A helical surface with a cluster of arginines on one side and a run of acidic residues on the other asks a binder to satisfy opposite charges at once. Each charged group that gives up water at the interface needs a suitable partner in return. This is the problem posed by the target, an HPt domain-containing protein from Sinomonas, to an antibody Fv.

Target sequence: MTVSEGDHKHPPPGSPLLDPRVLRELAEDVGAPAAASFAREFAGMWPRRRTALARALAHDDADGAMEAVLSMRVSSAMVGARRLEELAAQLETSLRTRGLAGAAPYVEDVEHCGEETAHVLSAQSESGHHPW

Starting Fv: VH: QITLKESGPTLVKPTQTLTLTCTFSGFSLNTVLVVISWIRQPPGKALEWLALIRSHGYKYNNPSLKSRLTVTKDTSKNQVVLTMTNMDPVDTATYYCARSLDPTEDGYWGQGTLVTVSS VL: DIQMTQSPSSLSTSVGDRVTITCRASQGIDDVLAWYQQKPGKAPKLLIYEASKLRSGVASRFSGSGSGTDFTFTISSLQPEDVATYFCQQLLSYPYTFGQGTKLEIK

A model of the two together, with the target as the first chain:
Amino acid sequence: MTVSEGDHKHPPPGSPLLDPRVLRELAEDVGAPAAASFAREFAGMWPRRRTALARALAHDDADGAMEAVLSMRVSSAMVGARRLEELAAQLETSLRTRGLAGAAPYVEDVEHCGEETAHVLSAQSESGHHPW
Amino acid sequence: QITLKESGPTLVKPTQTLTLTCTFSGFSLNTVLVVISWIRQPPGKALEWLALIRSHGYKYNNPSLKSRLTVTKDTSKNQVVLTMTNMDPVDTATYYCARSLDPTEDGYWGQGTLVTVSS
Amino acid sequence: DIQMTQSPSSLSTSVGDRVTITCRASQGIDDVLAWYQQKPGKAPKLLIYEASKLRSGVASRFSGSGSGTDFTFTISSLQPEDVATYFCQQLLSYPYTFGQGTKLEIK
């Protein structure tokens, strides 16, 4: 796969990192400990999701790359990770229209956003002090 | 054909800043999706992973050293640079740069450079 | 941080013997583990990636197995050139921690 700096651009995400209403509503339905466990599970799965995408790209596996991206988008929606959800949706569209070459503009931003999201959710669930 | 080489000072004094350059050939950060890592090994001790930079610019520093480390790249020169502040004798080690990646089917390492921190 | 614990720390055995080295992760790392060989004064050399996949050009006497937290590295028949220190590394979660190493010698 060939990457050029001129191909790095994509629309900047406009969404906040997290929408606290999603986990707040979950906590209201099933209790704060269960909602915290859900957030912690997202954070714990992030390295596996990142690795699945990286491995698919290294092996030129277009189907695996798409599956990894869809998993990111869906799981982000479930915890209210709006920025990662938006980036994953943009990446999903780029993969569909440009194949594996469509991944290159997004890899840095997806990894940065995912690590930040996982860090924040992990820290919040451990402290018991969270905005939801 | 793929090679990496570490360069920089071999002796620094306590409190000084270390700057190491990894120069590589046989690939370009523009044309290959790779990770460049910095690793060190104190004499007779285990390897310690320090930091990475991905070809697209994502960086991560080991949290145990995070405020001391800076990693940058210069794609046109085929270089990655590690800066480590406030050196101490316990930082004496051989410093390596490597193409390490998950998955790591190609793991190429430089020869390493011994950096001694002593007054 | 994920702790990687190797066993044994050193091993002395005979040419032709089967060598087994283990590595345990403090939490699950799936199959995202590498094994390296390091000879004195040299950089580590990657032998095994993804827990069980042999790097191209590496001798078939080397193998790896395991998933989750428990991993095994095997040399089926020790050769004189296999004297080295062997390390595992997890590559799932940052920081990408190494085992403490196993020094292999011929008695």

Nothing here is measured in a laboratory: every structure and every outcome is a computed prediction. The prefixes H: and L: mark the binder's heavy and light chains, and unprefixed residues belong to the target. Numbering is sequential along each chain and follows no antibody scheme. Each variant is built on, and compared with, the best design so far, called the baseline.

At the start, L:D30 forms a salt bridge with R48, L:D31 and L:E50 with R55, H:D102 with R50, and H:R54 with E111.

## Variant 1

When H:V32G, H:L33I and L:L92Y are applied, predicted binding weakens sharply. In the baseline, L:L92 rests against P47 and R48 and has a backbone hydrogen bond with R50, while neither heavy-chain residue makes a consistent contact. The variant cannot be placed reliably on the target. Crowding by tyrosine and a loosened CDR-H1 are both possible causes.

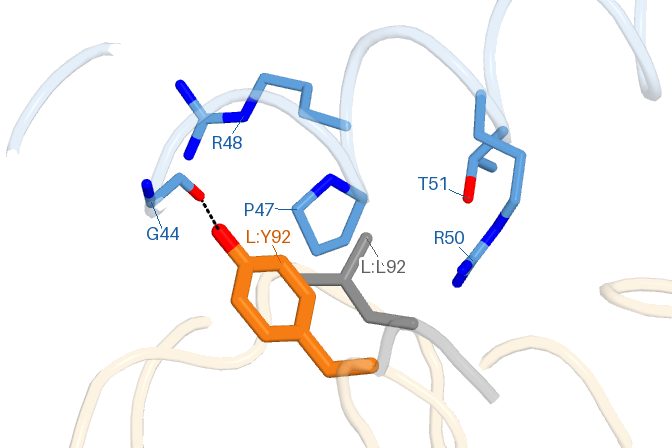
L:L92Y beside P47, R48 and R50, with the old side chain in gray, the new one in orange and target residues in blue. Each close-up shows one of several predicted models, with close polar atoms joined by dashes; the discussion ignores those that don't recur across predictions.

## Variant 2

Relative to the baseline, L:D30R, L:L92D and L:Y94R make the modelled interaction much weaker. No dependable binding orientation remains. The substitutions put a like charge where L:D30 paired with R48, a carboxylate where leucine covered P47, and arginine where tyrosine hydrogen-bonded to E111. Any of these could contribute.

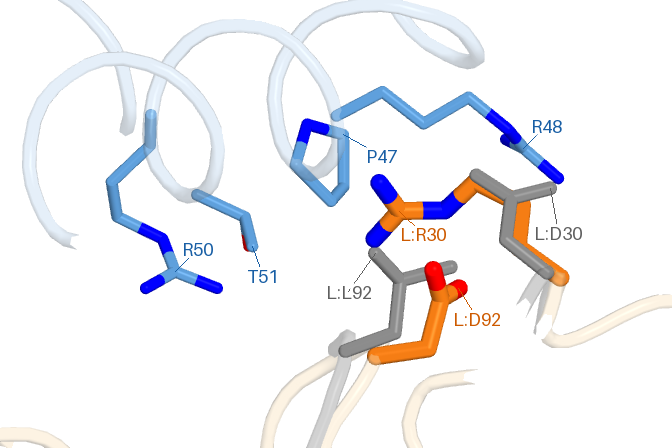
L:D30R and L:L92D laid onto the baseline pose near P47, R48 and R50.

## Variant 3

The predicted effect of H:P103M is a large reduction in target engagement. This CDR-H3 proline lies against R55, and with methionine the Fv's placement becomes uncertain. Proline's backbone restraint may matter in this background, but there are no new contacts with which to check that idea.

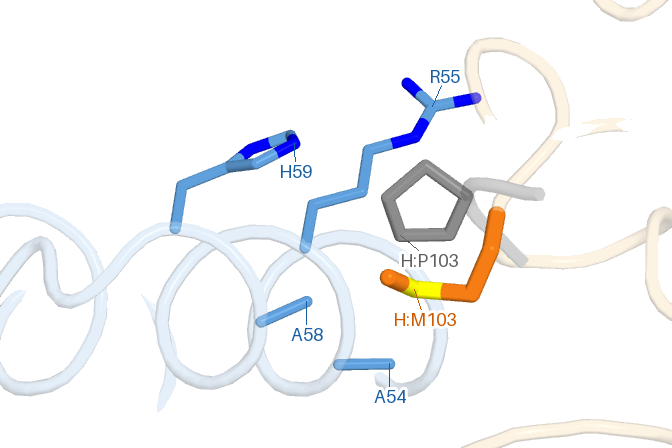
H:P103M beside A54, R55, A58 and H59.

## Variant 4

Following L:Y94H, the Fv is expected to bind far more weakly. The CDR-L3 tyrosine hydrogen-bonds to E111 and lies against E115, whereas the histidine variant yields no trustworthy complex. The shorter side chain probably cannot reproduce the reach of the phenolic hydroxyl.

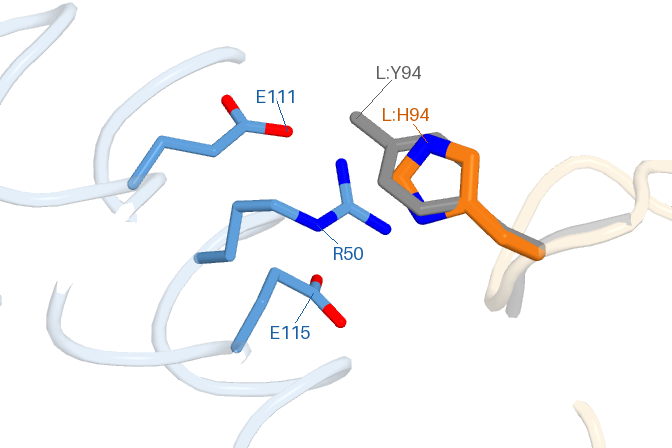
L:Y94H laid onto the baseline pose near R50, E111 and E115.

## Variant 5

The Fv carrying H:N30Y, L:L91E and L:Y96H roughly matches the baseline in predicted binding. H:30 makes no persistent contact in either form, L:91 still only grazes R50, and L:96 loses a marginal contact with that arginine. Elsewhere, H:E105 gains a hydrogen bond to H59 and H:Y58 leaves E115. These modest changes fit a neutral result, and the starting design remains the baseline.

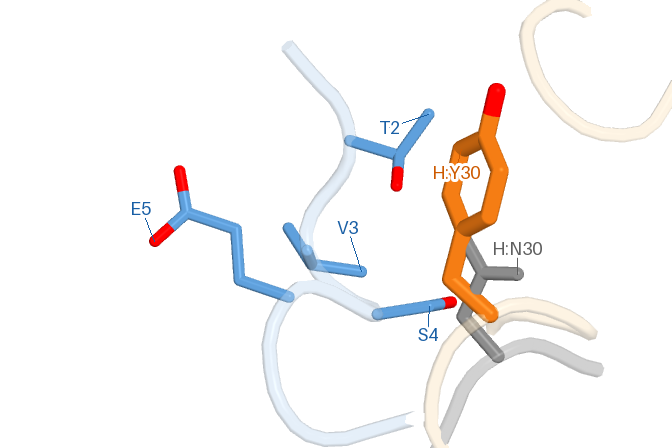
H:N30Y with target residues T2, V3, S4 and E5.

## Variant 6

When L:G28D is applied, modelled binding strengthens greatly, and the substitution is carried forward. This CDR-L1 position keeps its backbone hydrogen bond with R48 and adds a salt bridge to it. The Fv also shifts: H:L33 meets A104, H:R54 and H:S55 engage E108, and L:Y94 loses its hydrogen bond to E111. The gain plausibly reflects both the new charge pair and the reseated heavy chain.

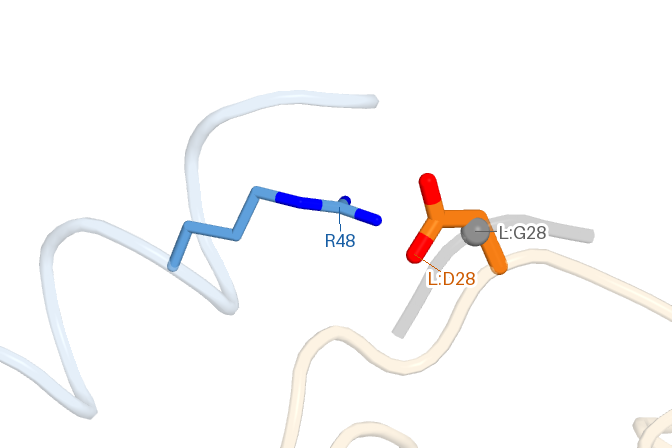
L:G28D beside R48.

## Variant 7

Relative to the baseline, H:V34T, H:G57H and H:Y58N make the predicted interaction far weaker. In the baseline, H:Y58 of CDR-H2 hydrogen-bonds to D109 and lies against E108, H112 and the target's N-terminal segment. Asparagine, in a shifted pose, reaches only E108. The backbone hydrogen bond from H:G57 to S4 also disappears, as does a faint contact at H:34. Loss of the aromatic ring is a likely contributor, though it is not tested alone.

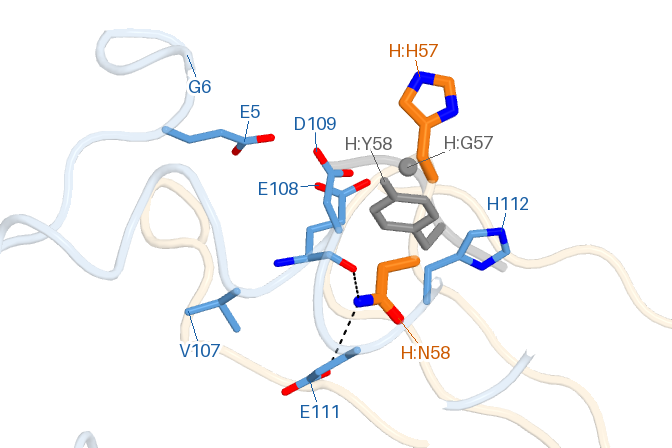
H:Y58N and H:G57H near E5, G6, E108, D109 and H112.

## Variant 8

The computed effect of H:H56K is improved engagement, and this variant becomes the baseline. Histidine contacts D7 and E108. Lysine gives up D7 but retains the E108 contacts, hydrogen-bonds to the backbone of P105 and forms a salt bridge with D109. A flexible, positively charged side chain appears well matched to this acidic helix. In CDR-H1, H:V32 takes over A104 as H:L33 moves to L57 and A58.

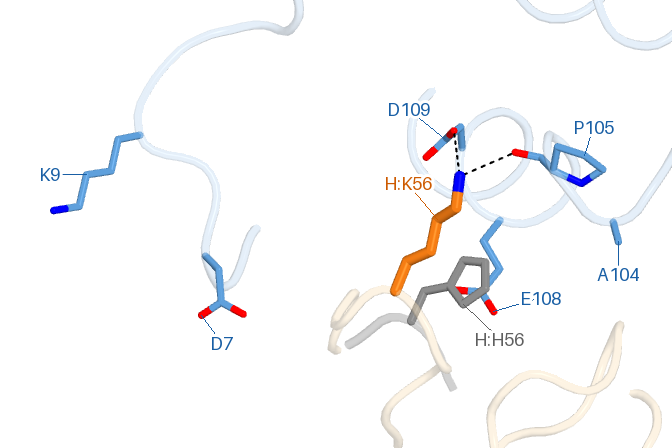
H:H56K near D7, P105, E108 and D109.

## Variant 9

Following H:K56H, H:Y58G and H:D102L, the Fv is predicted to bind much more weakly. D109 loses both its salt bridge with lysine and its hydrogen bond with tyrosine, and glycine leaves only a trace of contact with E108. H:102 is peripheral before and after. The pose shifts, and H:Y60 loses a hydrogen bond to H112. Undoing the lysine probably accounts for part of the decline, but the other shares are unresolved.

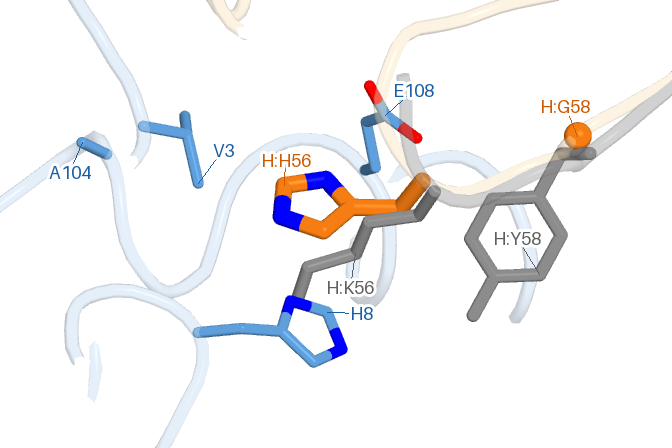
H:K56H and H:Y58G near H8, A104 and E108, with the baseline Fv laid onto the new pose.

## Variant 10

The Fv carrying H:K56W falls far below the baseline in modelled binding. Tryptophan lies against E108, E111 and H112 in an altered pose, without lysine's bonds to P105 and D109. The CDR-H1 contacts with A104, L57 and A58 are also lost. Aromatic surface seems a poor substitute for a paired charge here.

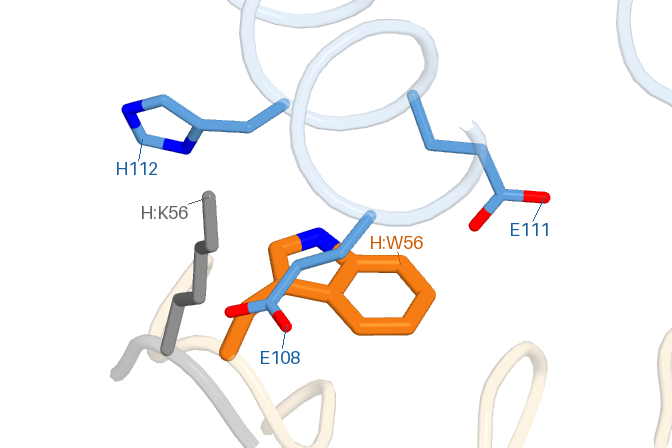
H:K56W near E108, E111 and H112, with the baseline Fv laid onto the new pose.

## Variant 11

When H:V35S, H:P103M and L:D28G are applied, predicted binding strengthens, and all three enter the baseline. Proline by now only brushes A54, whereas methionine spreads across T51, A54 and R55. H:35 has no regular target contact in either form, and L:28 gives up its salt bridge with R48 but keeps the backbone hydrogen bond. L:K53 gains a hydrogen bond to H59.

The added packing may outweigh the lost charge pair, but no single substitution can be credited. H:P103M alone is strongly unfavorable in variant 3, so its value apparently depends on context, perhaps on H:K56 or H:S35.

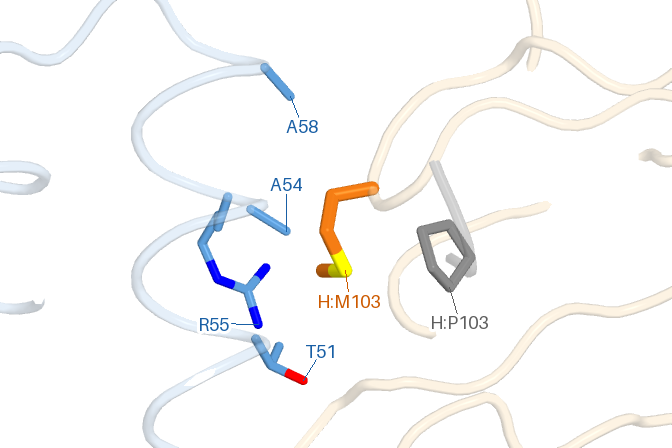
H:P103M near T51, A54, R55 and A58, with the preceding baseline laid onto the new pose.

## Variant 12

Relative to the baseline, H:S55K, H:K56Y and L:S93F make the computed interaction weaker. Both heavy-chain positions keep their backbone hydrogen bonds with E108, but the serine's side-chain bond to E108 and the bonds from H:K56 to P105 and D109 disappear. Tyrosine against P105 and phenylalanine against P47 apparently do not repay these polar losses.

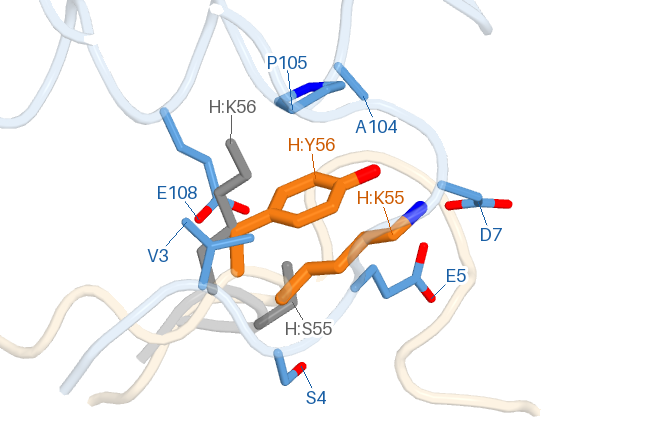
H:K56Y and H:S55K near D7, A104, P105 and E108.

## Variant 13

The predicted effect of H:L33Y, H:V34Y and H:G57L is greatly reduced engagement. In the baseline, H:L33 sits against V107 and has a backbone hydrogen bond with E108, while H:V34 and H:G57 just skim E108 and D7, respectively. All three residues grow, so crowding is plausible, but the resulting complex is too uncertain to show it.

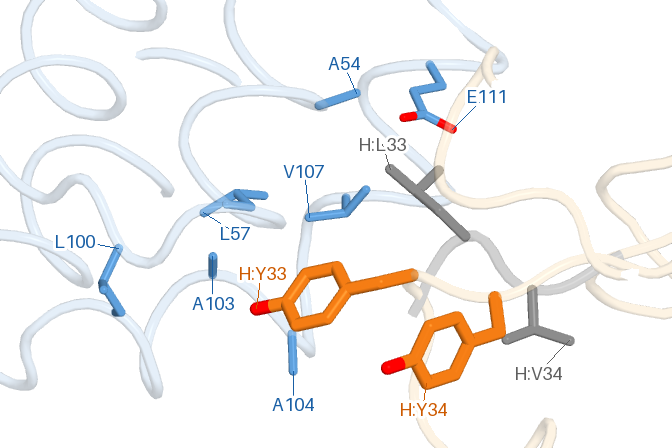
H:L33Y and H:V34Y near L57, A104, V107 and E111.

## Variant 14

Following H:K56N, the Fv is expected to bind far more weakly. Asparagine hydrogen-bonds to E111 in a shifted pose, and the links to P105 and D109 are gone. H:Y58 also loses its hold on E108 and D109. This suggests that lysine helps to position CDR-H2 as a whole, which a shorter, neutral amide does not.

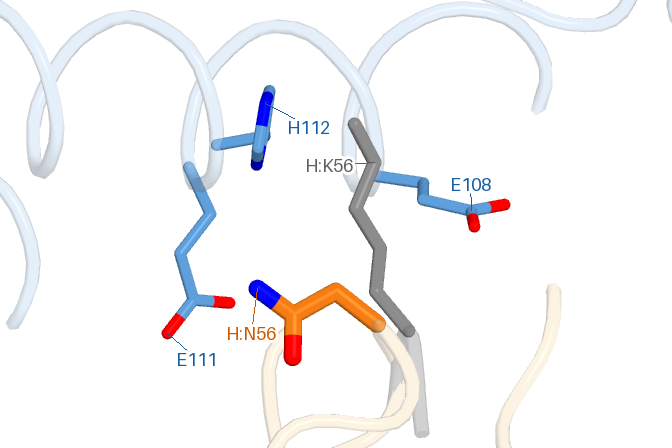
H:K56N near E108, E111 and H112, with the baseline Fv laid onto the new pose.

## Variant 15

The Fv carrying H:K59E is about level with the baseline in predicted binding. Lysine makes only glancing contact with T2 and glutamate has no stable partner, although H:Y58 gains a contact with K9. The charge reversal is probably tolerated because this position is peripheral. It is not carried forward.

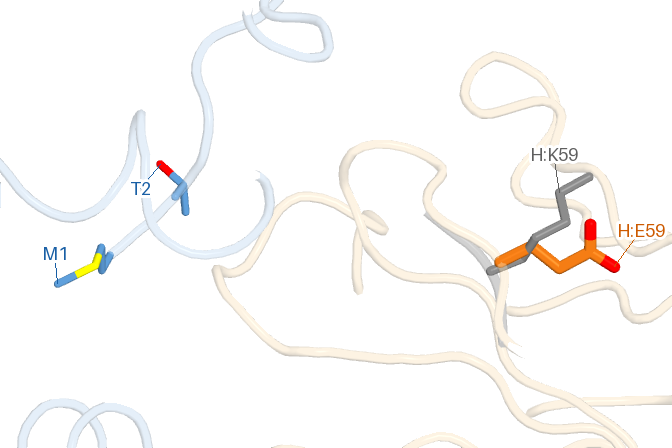
H:K59E with target residues M1 and T2.

## Variant 16

When H:V32W is applied, modelled binding persists essentially unchanged. Valine contacts A104, while tryptophan extends over A101, A103, A104 and V107. The contacts do not explain why this wider nonpolar coverage brings no benefit, and valine is retained.

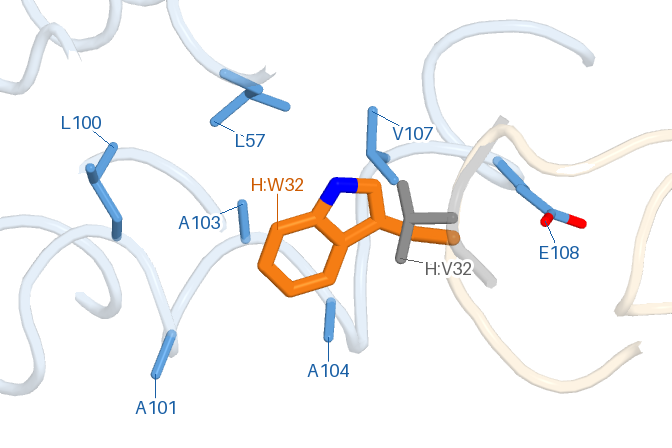
H:V32W near A101, A103, A104 and V107.

## Final design and interface preferences

The best design is variant 11, whose interface is confidently modelled and whose predicted binding is far better than that of the starting Fv. It differs from the start by H:V35S, H:H56K and H:P103M, with L:28 back at glycine.

Final Fv: VH: QITLKESGPTLVKPTQTLTLTCTFSGFSLNTVLVSISWIRQPPGKALEWLALIRSKGYKYNNPSLKSRLTVTKDTSKNQVVLTMTNMDPVDTATYYCARSLDMTEDGYWGQGTLVTVSS VL: DIQMTQSPSSLSTSVGDRVTITCRASQGIDDVLAWYQQKPGKAPKLLIYEASKLRSGVASRFSGSGSGTDFTFTISSLQPEDVATYFCQQLLSYPYTFGQGTKLEIK

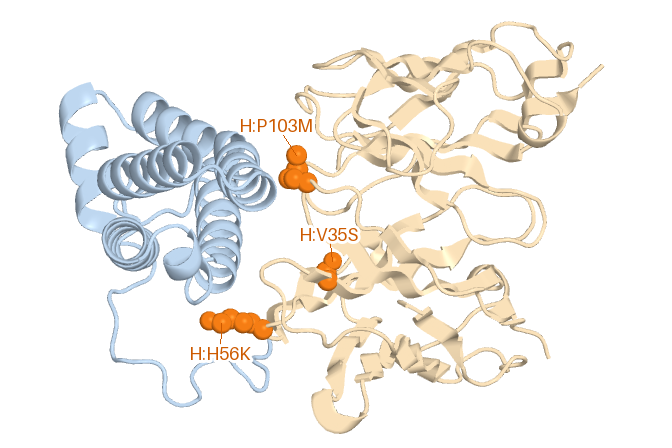
The whole final complex, with the target in pale blue, the binder in pale orange and the side chains that differ from the start as orange spheres.

The predictions favor a binder that answers each charged region with the opposite charge. On the acidic helix, the clearest preference is for lysine at H:56, which reaches D109 and the P105 backbone and outperforms histidine, tryptophan and asparagine in single substitutions. Around it, H:R54 pairs with E111, H:S55 hydrogen-bonds to E108, and H:Y58 and L:Y94 combine aromatic packing with hydrogen bonds to D109 and E111, respectively.

On the basic side, the favored designs keep carboxylates at L:30 for R48 and at L:31 and L:50 for R55. Aspartate at L:28 helps in the starting background but is not essential. Medium-sized nonpolar residues complete the interface: L:L92 against P47, H:L33 against V107 and, in a suitable background, H:M103 across T51, A54 and R55.

The predictions disfavor replacing H:K56 or shortening L:Y94 to histidine. With less certainty, since the substitutions come in groups, they also disfavor removing the H:Y58 ring, placing a positive charge beside R48, and enlarging H:33, H:34 and H:57 together. Extra bulk at H:32 and charge reversal at H:59 offer no predicted gain.